# Nanobody substitutions against an Actinomycetes universal stress protein family protein

Target sequence: MTVVIGYFGGPEGKAALHHGAMEAQNHGQRLVVVDATPTTGSDSDALRQLDHGGIEYQLHEARLPDPAENVLQAAQEHSASLIVIGLRHRSPVGKLLLGSHAQRVLLEADVPVLAVKSPPSATTG

Starting nanobody, numbered sequentially like the target: QVQLQESGGGLVQAGGSLRLSCAASGSDISISIVTWYRQAPGKQREWVATMNFQGKTFYASSVEGRFTLSRDNAKNTVYLQMNSLKPEDTAVYYCNLFDPYGEYWGQGTQVTVSS

This is the structural model for those sequences.
């Protein structure tokens, strides 16, 4: 069984990485990471922490221009049992903003999706 | 809110030992990845050691065999036991906590190893 992480970057993406890695390790599942950030390989610090922690994963190269489509394709290709994505905790007006990529994954996935909220990105947090 | 308090740094002669502590509040270290980094003046930050959320430990080749990670879940604290210290271990040591909801840094603790 395989957990696919849709990594869109940012604090919410890091939260998804941790949750997905913990889920896969706790249940003896394969871990696949889709790095769908705008700059390929640019957020290597988060993946480096997984590497340093001895957490095995397969990096799925984002071959399509749409980040959400890359996640959905990876889920099908690897026969995922779970997709993990991050949600931004709140906006300047205090409500949760569901980005277009997260919304598409939630609506189009054929498997359960775990949506992880990140802490607010306010200057005090 | 998550806070990390590092302690245990100081001045020690080469061959000596120090034990660093990273006490966390607002987060559970038992489900976190906890990493020590170090940074010497004028150099880039360097990975030292990591404890993953299963409690397994991993070390940079420069410290393996000399440094040991451990944790006390009841005190929510991770320890870095540093033995056989060398002058090249002199640096500010930073604790990093990567929990299910975020990544957090301590303020750092200075370790100075004199020859």
């Amino acid at each position: 069984m395989t957990v696919v992480i849709g990594y869109f970057g940012g604090p919410e993406g890091k939260a998804a990485l941790h949750h997905g890695a913990m889920e896969a390790q706790n249940h003896g599942q394969r871990l696949v990471v889709v790095d769908a950030t705008p700059t390929t390989g640019s957020d290597s610090d988060a993946l480096r922490q997984l590497d340093h922690g001895g957490i095995e994963y397969q990096l799925h190269e984002a071959r399509l221009p749409d980040p959400a489509e890359n996640v959905l394709q990876a889920a099908q290709e690897h026969s995922a049992s779970l997709i993990v994505i991050g949600l931004r905790h709140r906006s300047p007006v205090g409500k949760l903003l569901l980005g277009s990529h997260a919304q598409r994954v939630l609506l189009e996935a054929d498997v359960p999706v775990l949506a992880v909220k990140s802490p607010p990105s306010a200057t005090t947090g | 809110q998550v806070q990390l308090q590092e302690s245990g740094g100081g001045l020690v002669q080469a061959g000596g030992s120090l034990r660093l502590s990273c006490a966390a509040s607002g987060s559970d270290i038992s489900i976190s990845i906890v990493t020590w980094y170090r940074q010497a003046p004028g150099k880039q930050r360097e990975w030292v050691a990591t404890m993953n959320f299963q409690g397994k430990t991993f070390y940079a080749s420069s410290v393996e065999g000399r440094f040991t990670l451990s944790r006390d879940n009841a005190k929510n604290t991770v320890y870095l036991q540093m033995n056989s210290l060398k002058p090249e271990d002199t640096a500010v040591y930073y604790c990093n906590l990567f929990d299910p909801y975020g990544e957090y840094w301590g303020q750092g603790t200075q370790v100075t190893v004199s020859s």

All structures and binding changes here are computed predictions, not experimental observations.

## Candidate 1: Q54F and P100N

The binder changes Q to F at position 54 (CDR2) and P to N at position 100 (CDR3). Q54 grazes target Q25, while P100 rests on target H18 and H19. The candidate comes out far behind in the prediction. It has no reliable placement, so contacts cannot explain the loss, and the starting design remains the running best.

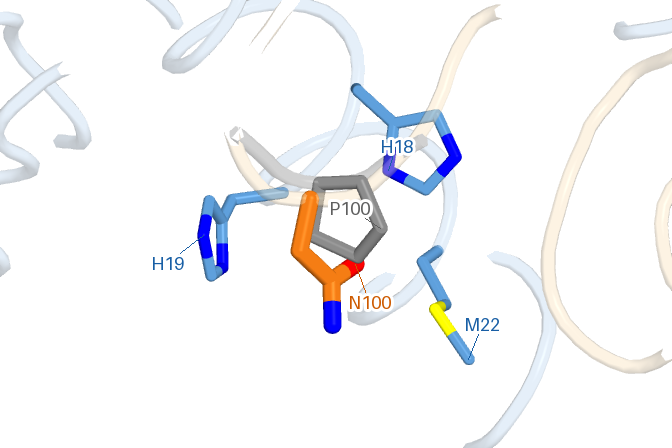
P100N near target H18, H19 and M22, with the old side chain gray, the new one orange and target residues blue. Throughout, dashed lines are the polar contacts of just the one model drawn; some don't hold up in repeat predictions, and the text doesn't count them.

## Candidate 2: F58Y and F98M

F to Y at position 58 (CDR2) accompanies F to M at position 98 (CDR3). F58 covers target H52, G53 and G54; F98 contacts target K14, H18 and Q49. The modelled interaction gets weaker, and neither substitution is kept. Y58 loses H52, and M98 loses K14 while retaining the backbone hydrogen bond to H18. Flexible methionine may fill this site less well than a ring.

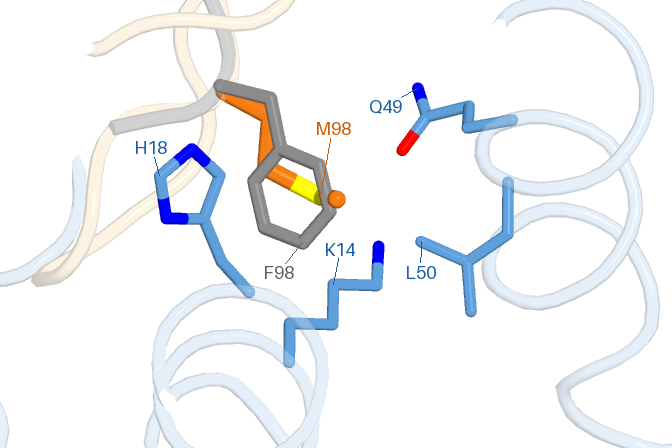
F98M beside target K14, H18, Q49 and L50.

## Candidate 3: D99G and Y104R

CDR3 receives D to G at position 99 and Y to R at position 104. D99 only brushes target H18, and Y104 has no lasting contact. The modelled interface is essentially unchanged, so the running best stands. The new residues are equally peripheral, which may explain the tolerance, although binder F98 loses its hydrogen bond to H18 and P100 leaves target H19.

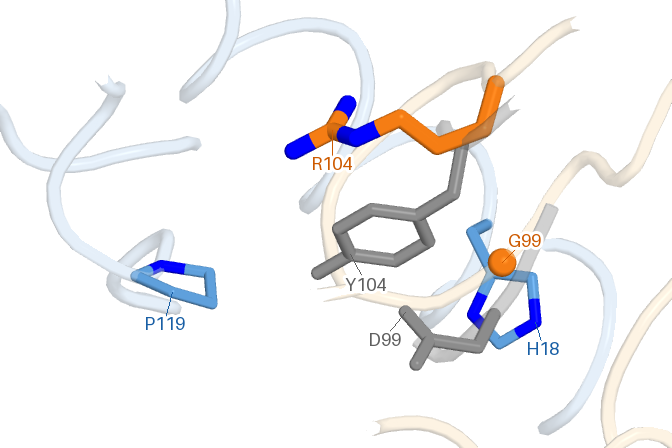
D99G and Y104R with target H18 and P119.

## Candidate 4: S32T and T50N

The substitutions are S to T at position 32 (CDR1) and T to N at position 50 (CDR2). S32 skims target H18; T50 sits against target H52 and G53. The modelled interface deteriorates sharply, and both are dropped. The binding mode is uncertain, though asparagine might fit against this backbone less well than compact threonine.

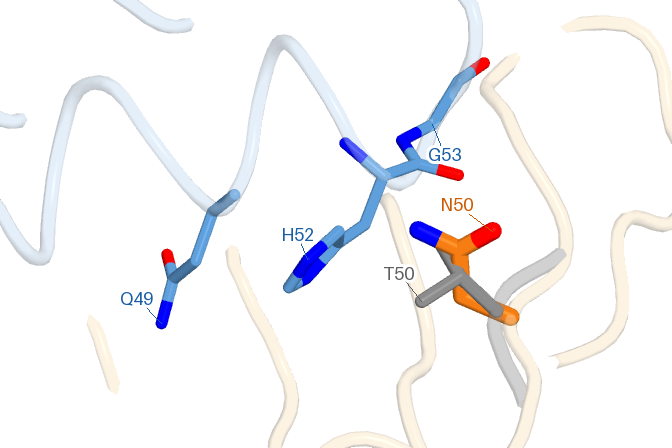
T50N near target Q49, H52 and G53.

## Candidate 5: I33R and P100I

This candidate pairs I to R at position 33 (CDR1) with P to I at position 100. I33 lightly touches target H18, Q49, L50 and I55, and P100 contacts target H18 and H19. It is expected to be a much weaker binder and is discarded. No dependable complex emerges; burying arginine near L50 and I55 is one possible cost.

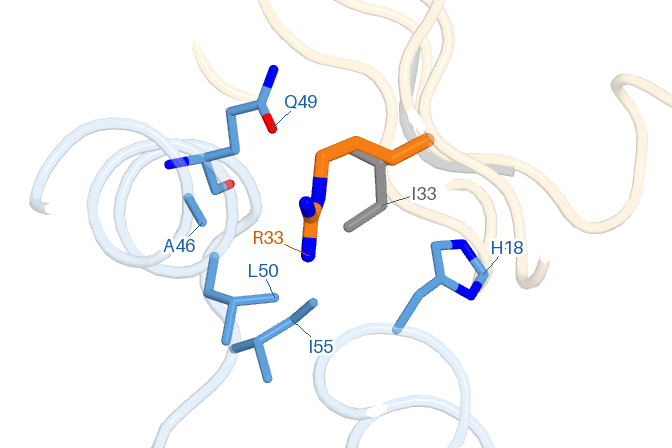
I33R, laid onto the earlier design's pose, with target H18, A46, Q49, L50 and I55.

## Candidate 6: I33N and F58S

I to N at position 33 joins F to S at position 58, replacing the light contacts of I33 and the ring over target H52 to G54. The pair comes out far behind in the prediction and is set aside. The docking is unreliable, but both substitutions remove nonpolar surface that may help seat the binder.

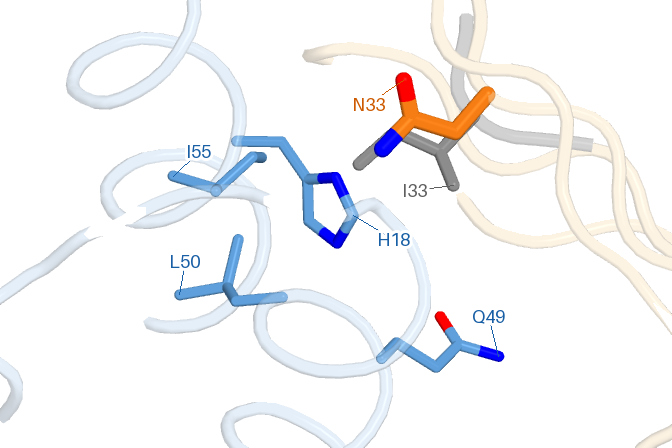
I33N among target H18, Q49, L50 and I55.

## Candidate 7: F98W and Y101R

In CDR3, F to W at position 98 comes with Y to R at position 101. F98 lies against target K14, H18 and Q49, and Y101 against target P119. The modelled interface improves, making this the running best. W98 keeps the earlier contacts, reaches target L17 and L50, and hydrogen-bonds to the K14 backbone, while R101 still meets P119. The larger indole, with its NH donor, plausibly suits the space between the helices, though its effect is not isolated.

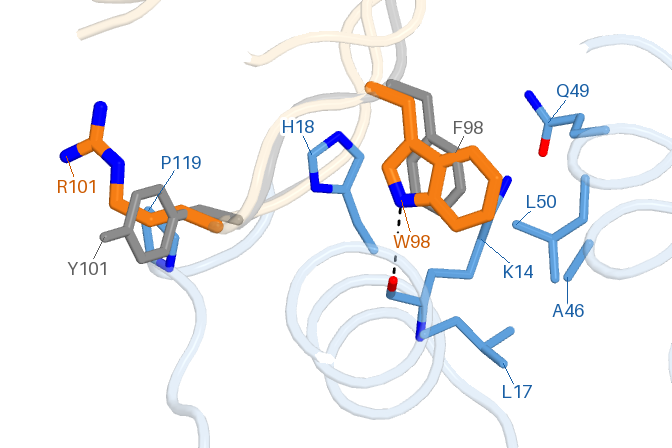
F98W and Y101R with target K14, L17, H18, Q49, L50 and P119.

## Candidate 8: F53V and G102Y

Next are F to V at position 53 (CDR2) and G to Y at position 102 (CDR3). F53 spans target H18, A21, M22, Q25 and I55; G102 makes no persistent contact. The modelled interaction gets weaker, so neither is retained. The binder shifts: V53 meets target N26, while Y102 touches target P119 and makes a backbone hydrogen bond to H18. Binder I31 and N52 lose their hydrogen bonds to target H18 and G53, and replacements form elsewhere. Valine may be too small to hold the original arrangement.

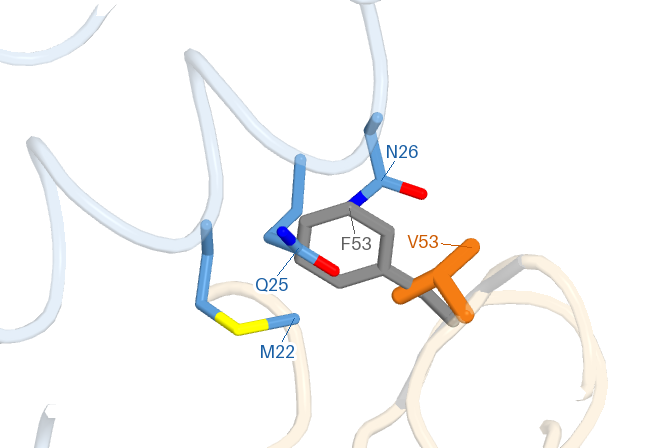
F53V with target M22, Q25 and N26, the old binder laid onto the new pose.

## Candidate 9: F53W and W98R

F to W at position 53 and W to R at position 98 alter the rings on either side of target H18. The candidate is expected to be a much weaker binder, and the running best is unchanged. With the placement in doubt, explanations are tentative: W53 could crowd the helix, and R98 would put positive charge beside target K14.

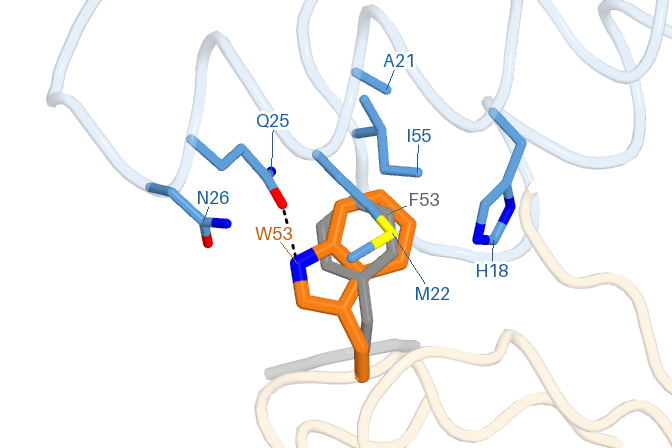
F53W near target H18, A21, M22, Q25 and I55.

## Candidate 10: N96D and D99R

CDR3 takes N to D at position 96 and D to R at position 99. N96 hydrogen-bonds to target Q49, whereas D99 grazes target H18. This candidate comes out behind in the prediction and is dropped. R99 stays marginal, and D96 loses the bond, perhaps because aspartate lacks asparagine's donor group.

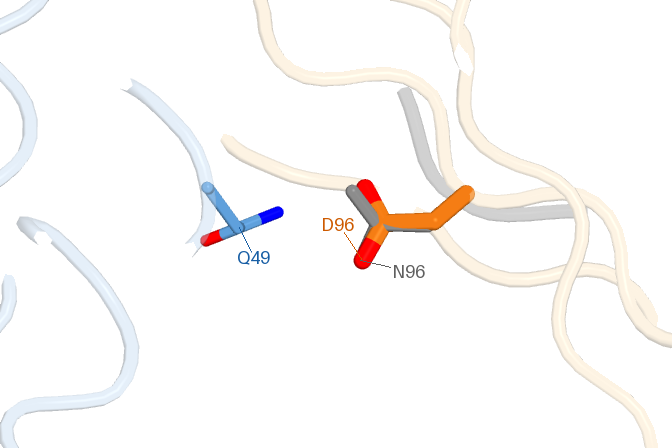
N96D beside target Q49.

## Candidate 11: W98L and R101Y

W to L at position 98 is combined with R to Y at position 101. W98 reaches from target K14 across to L50, and R101 touches target P119. The modelled interface deteriorates, so W98 and R101 stay. Y101 moves to target H19. L98 keeps K14 and H18 but loses L17, Q49, L50 and the bond to the K14 backbone, suggesting that leucine underfills the site.

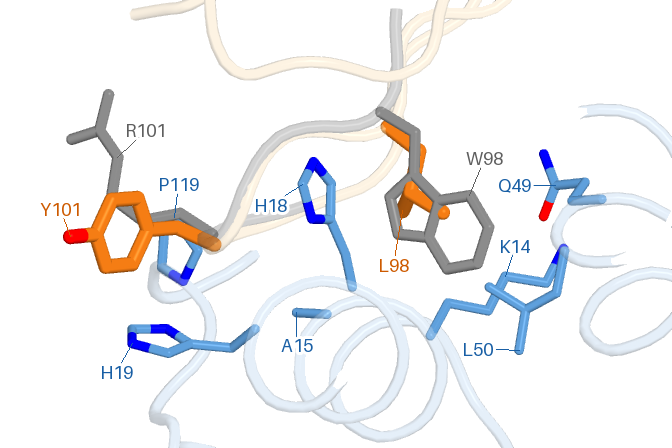
W98L and R101Y with target K14, H18, H19, Q49, L50 and P119.

## Candidate 12: P100N and E103D

The CDR3 substitutions are P to N at position 100 and E to D at position 103. P100 now contacts target H18 and M22; E103 forms a salt bridge with target K14 and a hydrogen bond with Q49. The modelled interaction gets stronger, and both enter the running best. N100 makes a backbone hydrogen bond to H18, possibly helped by removal of proline's ring constraint. The shorter D103 gives up Q49 but nestles against K14 and keeps the salt bridge. P100N also appears in candidate 1, so its value may depend on its surroundings.

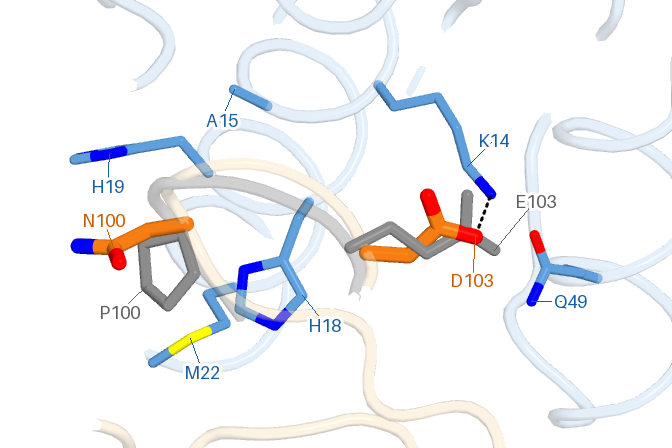
P100N and E103D with target K14, H18, H19, M22 and Q49.

## Candidate 13: Q54Y and F58K

CDR2 receives Q to Y at position 54 and F to K at position 58. Q54 brushes target Q25, and F58 covers target G53 and G54. The result is expected to be a weaker binder and is not kept. Y54 lies on Q25 and hydrogen-bonds to target N26, while K58 bonds to the target D51 backbone. These exposed bonds may not repay the loss of a flat ring over the glycines.

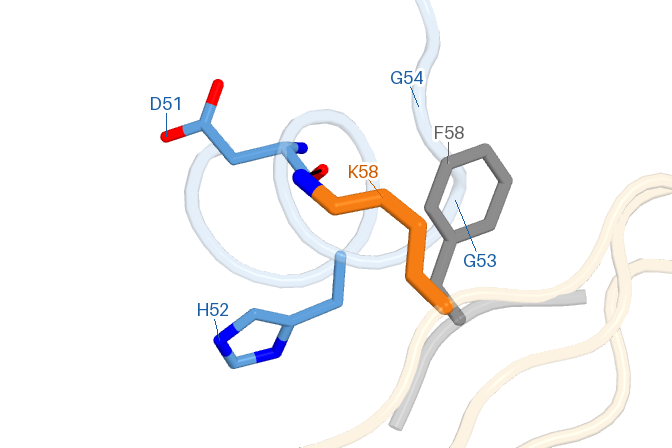
F58K near target D51, H52, G53 and G54.

## Candidate 14: N52Y and F53Y

N to Y at position 52 accompanies F to Y at position 53. N52 hydrogen-bonds to the target G53 backbone, and F53 occupies the patch around target A21. The modelled interface deteriorates greatly, and both are rejected. No trustworthy arrangement results, but tyrosine may be too bulky to replace the close-fitting asparagine.

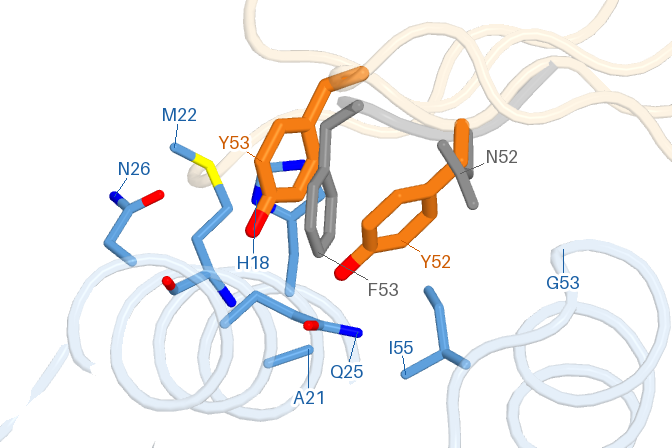
N52Y and F53Y, laid onto the earlier design's pose, with target H18, A21, M22, G53 and I55.

## Candidate 15: W98L and R101I

W to L at position 98 is paired with R to I at position 101. W98 now also contacts target A46, and R101 rests on target P119. The candidate comes out far behind in the prediction, leaving the running best intact. I101 preserves the P119 contact, but L98 touches only target H18 and Q49, without either hydrogen bond. An underfilled site again seems likely.

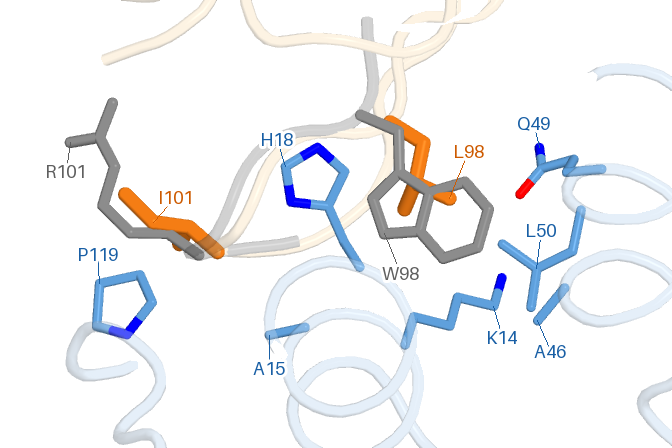
W98L and R101I with target K14, H18, A46, Q49, L50 and P119.

## Candidate 16: I33M and Q54F

I to M at position 33 comes with Q to F at position 54. I33 now contacts target H18 and I55, while Q54 grazes target Q25. The modelled interaction gets stronger, and both are carried forward. M33 reaches target Q49 and I55. F54 covers target M22, Q25 and I55, taking over M22 and Q25 from binder F53, and binder N52 also gains I55. Better burial of this largely nonpolar patch may explain the gain, although Q54F is also part of the much poorer candidate 1.

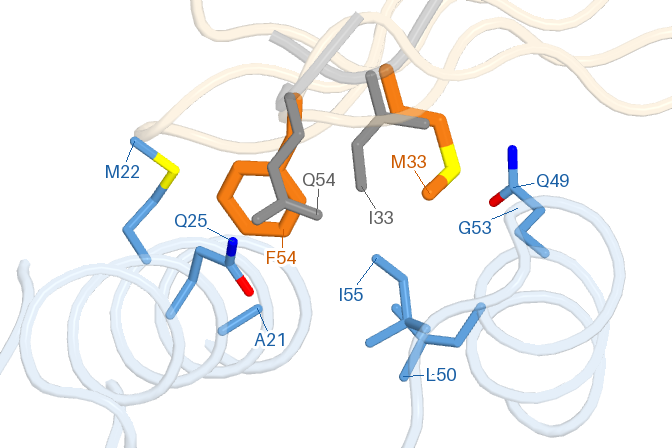
I33M and Q54F with target M22, Q25, Q49, L50 and I55.

## Final design

Candidate 16 is the overall best and is expected to be a much stronger binder than the start, with a confidently modelled interface. It carries I33M, Q54F, F98W, P100N, Y101R and E103D.

Final sequence: QVQLQESGGGLVQAGGSLRLSCAASGSDISISMVTWYRQAPGKQREWVATMNFFGKTFYASSVEGRFTLSRDNAKNTVYLQMNSLKPEDTAVYYCNLWDNRGDYWGQGTQVTVSS

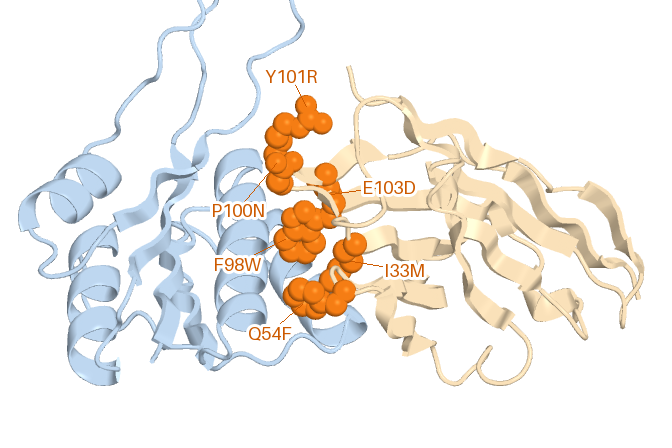
The final complex, with the target pale blue, the binder pale orange and side chains that differ from the start as orange spheres.

## What the predictions favor

The predictions favor tryptophan at binder position 98, filling the space among target K14, L17, A46, Q49 and L50. Phenylalanines at binder positions 53 and 54, with methionine at 33, cover target H18, A21, M22, Q25 and I55. Target H52 to G54 suits the flat rings of binder W47 and F58 alongside compact T50 and N52.

Polar contacts surround this packing. Binder D103 pairs with target K14, and framework R45 with target D45. Binder N96 and Y37 hydrogen-bond to target Q49, and the binder I31 backbone to target H18. Binder N100 and R101 rest on target H18 and P119.

The predictions discourage smaller or positive residues at binder position 98, polar ones at 33, bulk at 52, aspartate at 96, and replacing T50, F53 or F58. Because substitutions always come in pairs, each single-position preference remains an inference.